Scientist: How does a small protein grip a surface that mixes an open strand edge, greasy helical patches and scattered charges? The target is a HEAT repeat-containing protein from Actinomycetes, possibly just one domain of it.

Target sequence: MADEINELAQSYGWPVVYEADRNFDRGKGREVNWGVTRDVVLGYLEGHISNDCCIVAVGKDSGLAERVIRQMDDDLEGEIESVAELLAAIQDAEDPRHLAQSLVRAAFGAPREFDQEFFTAFAKAAREHGEYRVRDIAVSSVVYIEWPEFKPLLEGIQAHDSEEQVRARAAIVLNAYAVAGM

Starting minibinder: RIFKISMGDDDLLFFEKFMLLAFLFLDGDTDDFERLFERLKDDFSENGEYDEDDFEREKDDFLDLFEFLRD

Colleague: It has to satisfy backbone hydrogen bonds and cover nonpolar surface without stranding charges. Here it offers a strand and helices. All structures and binding outcomes come from computer-modelled interfaces, not measurements.

Scientist: Take M7T/L65G. Binder M7 pairs its backbone with target A57 and G59 and touches V58, while L65, in helix 3, lies against target R133, D136 and I137.

Colleague: Predicted binding is far weaker than for the starting design, and the mutant cannot be placed reliably. Glycine removes a nonpolar side chain and tends to loosen helices, but either edit could be responsible.

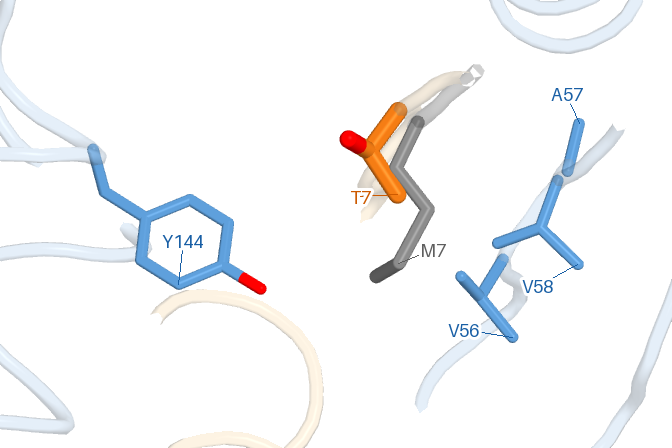
M7T near target V56, A57, V58 and Y144, with the old side chain gray, the new one orange and target residues blue. These views use one predicted model apiece and draw its polar contacts as dashes; the text goes by what most predictions agree on, which may be fewer bonds.

Scientist: What about K17Y/E58G? In helix 1, K17 touches target V143 and Y144 and forms a salt bridge with E146. In helix 3, E58 bridges to target R169 and touches I172.

Colleague: That comes out behind in the prediction. Y17 still meets V143 and Y144, but G58 has no lasting partner. Both salt bridges vanish, which may explain it.

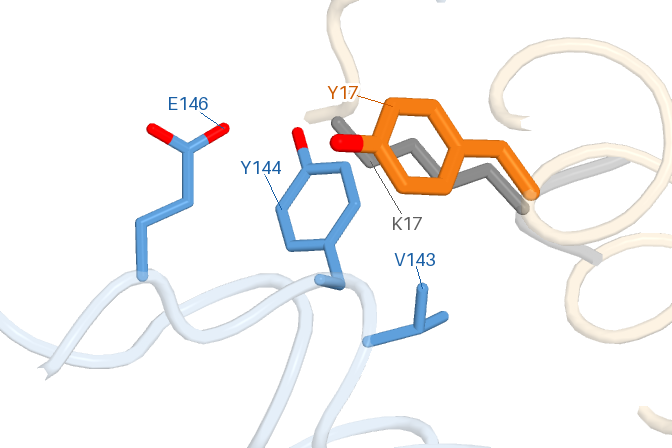
K17Y beside target V143, Y144 and E146.

Scientist: And D27L/D32Y? Loop residue D27 touches target H48 and I49, and D32, in helix 2, pairs with target K28.

Colleague: The calculation disfavors it. L27 loses steady contact, while Y32 meets target E31 and L45. Nonpolar bulk may be a poor trade for charge at this rim.

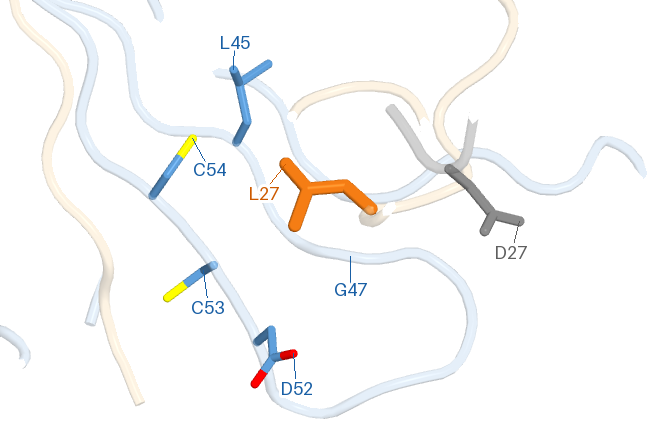
D27L near target L45, G47, D52, C53 and C54, with the old binder laid onto the new pose.

Scientist: How does S6A/F14D fare? Strand residue S6 sits against target A65, E66 and I69, and F14, in helix 1, touches target V58.

Colleague: Predicted binding is much stronger, so this becomes the incumbent, the design to beat. A6 keeps the same neighbors, D14 makes no persistent contact, and binder M7 gains target V56 and Y144. Alanine may suit that largely nonpolar spot, or removing the ring may let the binder settle differently. Neither edit is isolated.

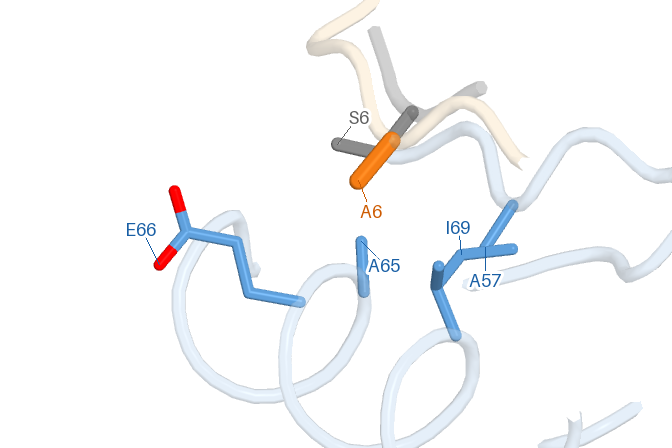
S6A among target A57, A65, E66 and I69.

Scientist: On that background, consider F3Y/E16L. Strand residue F3 touches target D52, C54, R105, F108 and G109, and E16, in helix 1, touches target V143 and I172.

Colleague: The mutant falls behind the incumbent in the prediction. Y3 hydrogen-bonds to D52 and reaches target E81 and L86, but leaves C54 and G109. L16 keeps the old neighbors. These contacts don't clearly explain the loss.

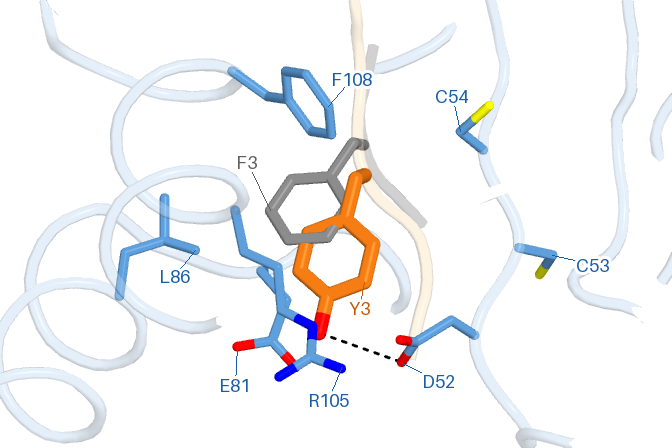
F3Y amid target D52, C53, C54, E81, L86, R105 and F108.

Scientist: What of E16V/L65Y? E16 again starts beside target V143 and I172, and L65 beside R133, D136 and I137.

Colleague: It is heavily disfavored by the calculation, with no dependable binding arrangement. Position 65 may need a medium-sized side chain, since glycine and tyrosine both appear in such mutants. But valine is a poor helix former and could also contribute.

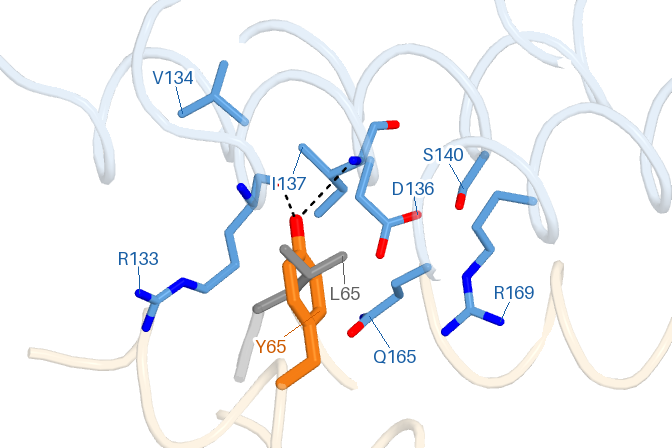
L65Y near target R133, V134, D136, I137, S140, Q165 and R169.

Scientist: Consider R1S/F3Y. Binder R1 has a salt bridge with target E81 but sits near the like charge of R105. F3 lies against target D52, C54, R105, F108 and G109.

Colleague: Predicted binding is stronger, making this the incumbent, with S6A/F14D retained. S1 keeps a backbone bond to target C53, Y3 touches D52, E81, L86 and R105, and binder I2 gains a backbone bond to E81. Relieving the repulsion may help. F3Y also appears in a losing mutant, so its effect on its own is unclear.

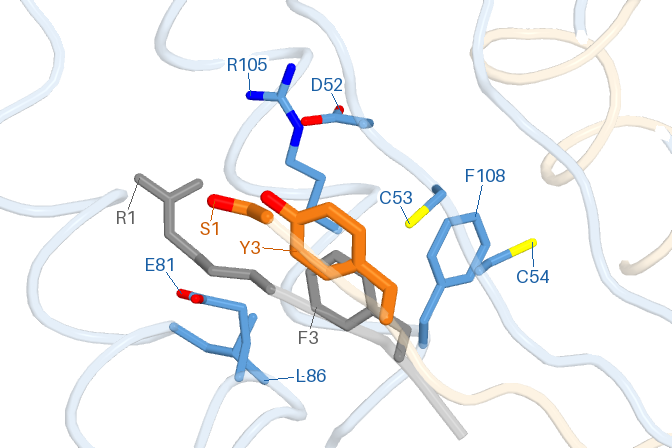
R1S/F3Y beside target D52, C53, C54, E81, L86, R105 and F108.

Scientist: What happens with Y3V/R70L? Y3 has those contacts, and R70, in helix 3, touches target H48 and I49.

Colleague: Predicted binding is much weaker. V3 preserves the strand pairing and touches target R105 and F108, but loses D52, E81 and L86. L70 only grazes target R97. Both replacements may lack the necessary reach.

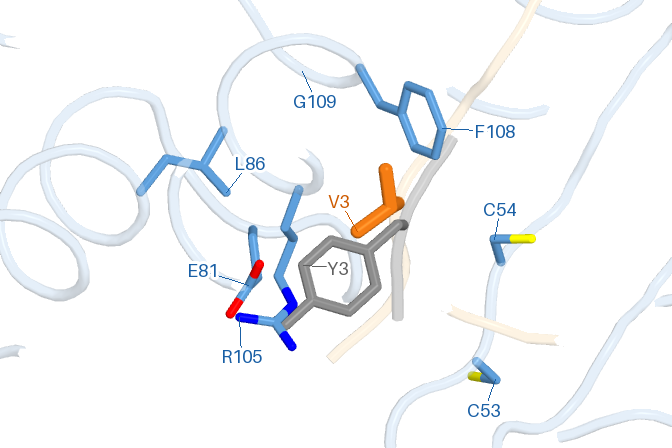
Y3V near target C53, C54, E81, L86, R105, F108 and G109.

Scientist: And F23Q/D61N? F23, in helix 1, just brushes target I49, while D61, in helix 3, touches target Q165.

Colleague: The prediction puts it far behind. Q23 has no stable partner and N61 still meets Q165, so the contacts explain little. F23 might support the binder's own fold, or D61's charge might suit nearby target arginines.

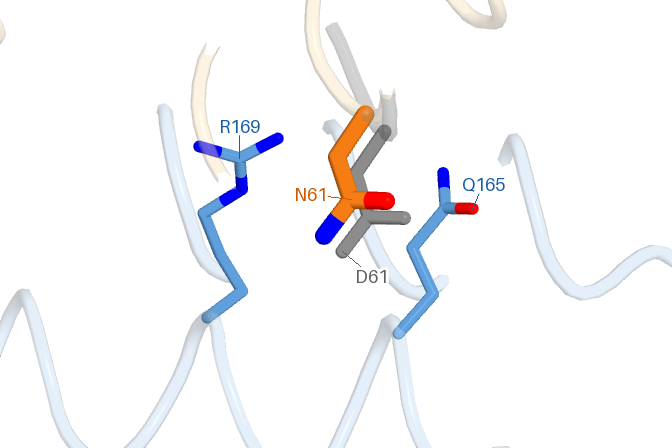
D61N near target Q165 and R169.

Scientist: How about F18Y/F25L, both in helix 1? F18 touches target V58, and F25 nestles among target L45, E46, G47, D52, C53, C54 and F108.

Colleague: The calculation strongly disfavors it. Y18 only skims V58 and Y144. L25 keeps L45, G47 and C54 and adds a backbone bond to H48, but loses the rest. Leucine may underfill the pocket, though the added hydroxyl at 18 could also cost something.

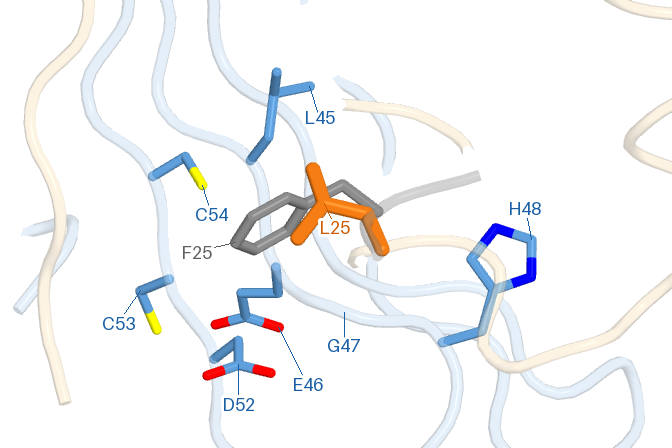
F25L among target L45, E46, G47, H48, D52, C53 and C54.

Scientist: Take F25L/F62G. F25 occupies that pocket, and F62, in helix 3, rests against target R169.

Colleague: Here predicted binding is far weaker. L25 retains only L45, and G62 hardly reaches R169. That again suggests a need for the ring at 25, although glycine could be unsettling helix 3.

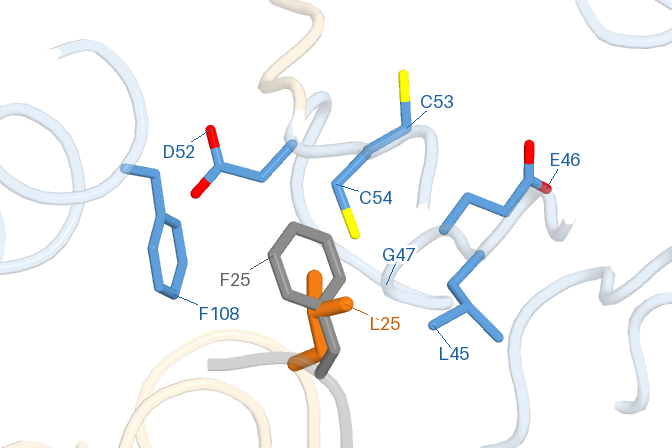
F25L near target L45, E46, G47, D52, C53, C54 and F108.

Scientist: What about K17Y/L21A? K17 contacts target V143, Y144 and E146, and L21, also in helix 1, touches target L45.

Colleague: It comes out well behind in the prediction. Y17 meets target F108 and Y144, and A21 merely brushes F108. Both K17Y mutants lose the E146 salt bridge, so it probably matters, but shrinking L21 may also leave a gap.

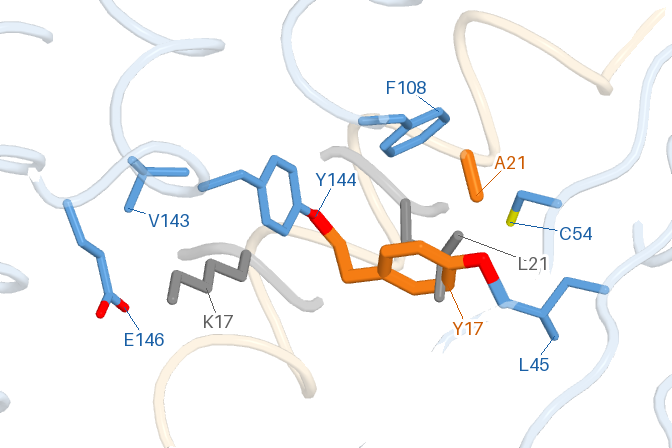
K17Y/L21A near target L45, C54, F108, V143, Y144 and E146.

Scientist: And S1D/Y3W? S1 bonds to the backbone of target C53 and touches E81, while Y3 meets D52, E81, L86 and R105.

Colleague: This mutant is sharply disfavored by the calculation. W3 adds target C54, I80 and F108, yet both positions lose E81, as does binder I2's backbone. Aspartate may repel that glutamate, or tryptophan may shift the strand.

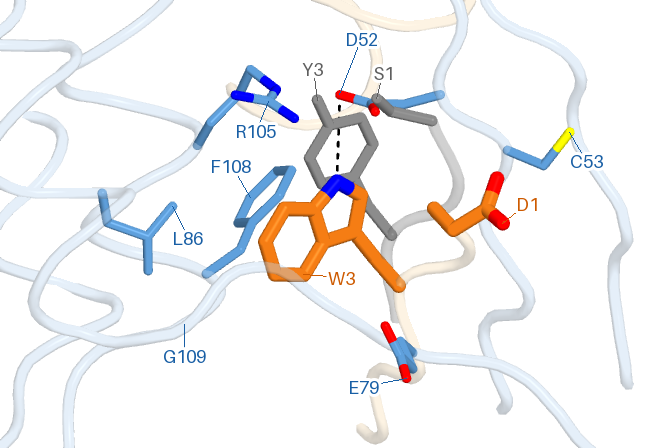
S1D/Y3W beside target D52, C53, E79, L86, R105, F108 and G109.

Scientist: How does Y3F/K4L fare? Y3 has the same starting contacts, and its strand neighbor K4 touches target I69 and I80 and forms a salt bridge with D73.

Colleague: Predicted binding is much weaker. F3 gains target F108 but loses E81 and L86, and L4 lies against I55, I80 and D73. Phenylalanine served in an earlier incumbent, so I suspect the lost salt bridge, though the hydroxyl may count too.

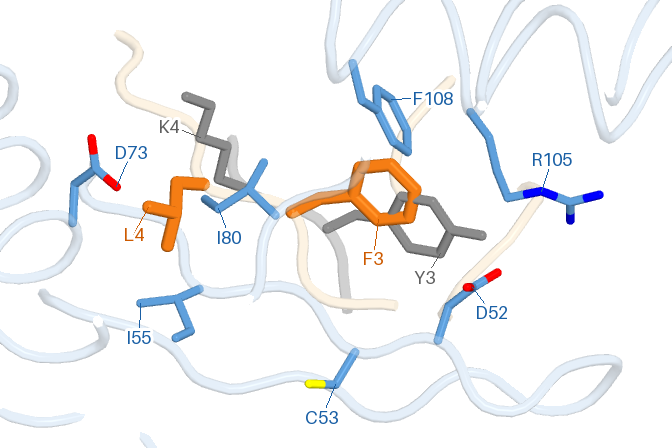
Y3F/K4L near target D52, C53, I55, D73, I80, R105 and F108.

Scientist: What of L13M/R70I? L13, in helix 1, touches target V143, E146, A176, Y177 and A180, and R70 touches H48 and I49.

Colleague: The prediction leaves it far behind the incumbent. M13 loses V143, and I70 finds no regular partner. Both nonpolar replacements for R70 give up H48 and I49, suggesting that arginine's length or polarity helps, but neither is tested alone.

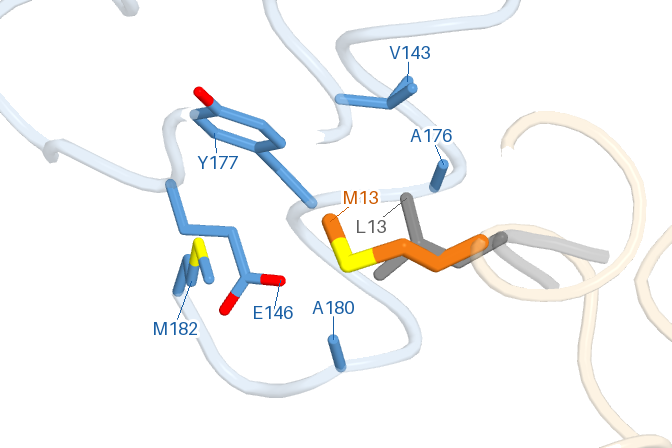
L13M among target V143, E146, A176, Y177, A180 and M182.

Scientist: Which design is best overall?

Colleague: The one carrying R1S/F3Y/S6A/F14D. Its predicted binding is far stronger than the start's, and its interface is modelled with confidence.

Final sequence: SIYKIAMGDDDLLDFEKFMLLAFLFLDGDTDDFERLFERLKDDFSENGEYDEDDFEREKDDFLDLFEFLRD

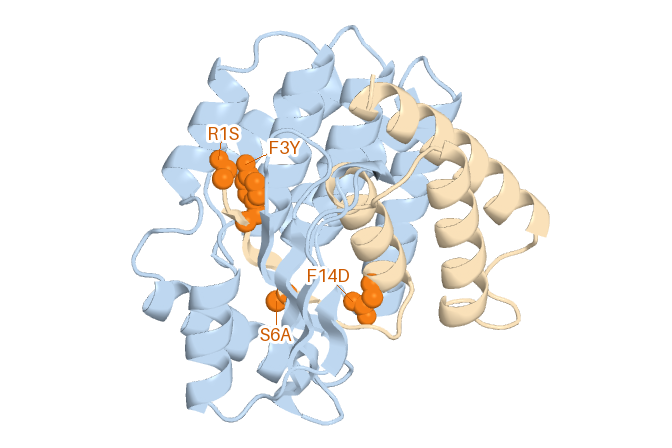
The final complex, with the target pale blue, the binder pale orange and side chains that differ from the start as orange spheres.

Scientist: So what does this target want from a binder?

Colleague: The predictions favor a strand whose positions 3, 5 and 7 pair with target C53, I55, A57 and G59. Along it, they favor a small neutral residue at 1, tyrosine at 3 alongside that serine, lysine at 4 facing target D73, and alanine at 6 together with aspartate at 14.

In helix 1, they favor leucines at 13 and 21, lysine at 17 for target E146, and phenylalanine at 25 in the pocket by target C54 and F108. In helix 3, they favor E58 and F62 against target R169, L65 against I137, and R70 by H48 and I49.

They disfavor glycine in that helix, shrunken nonpolar anchors, and greasy replacements for charged partners. Since the edits come in pairs, these single-position preferences remain inferences.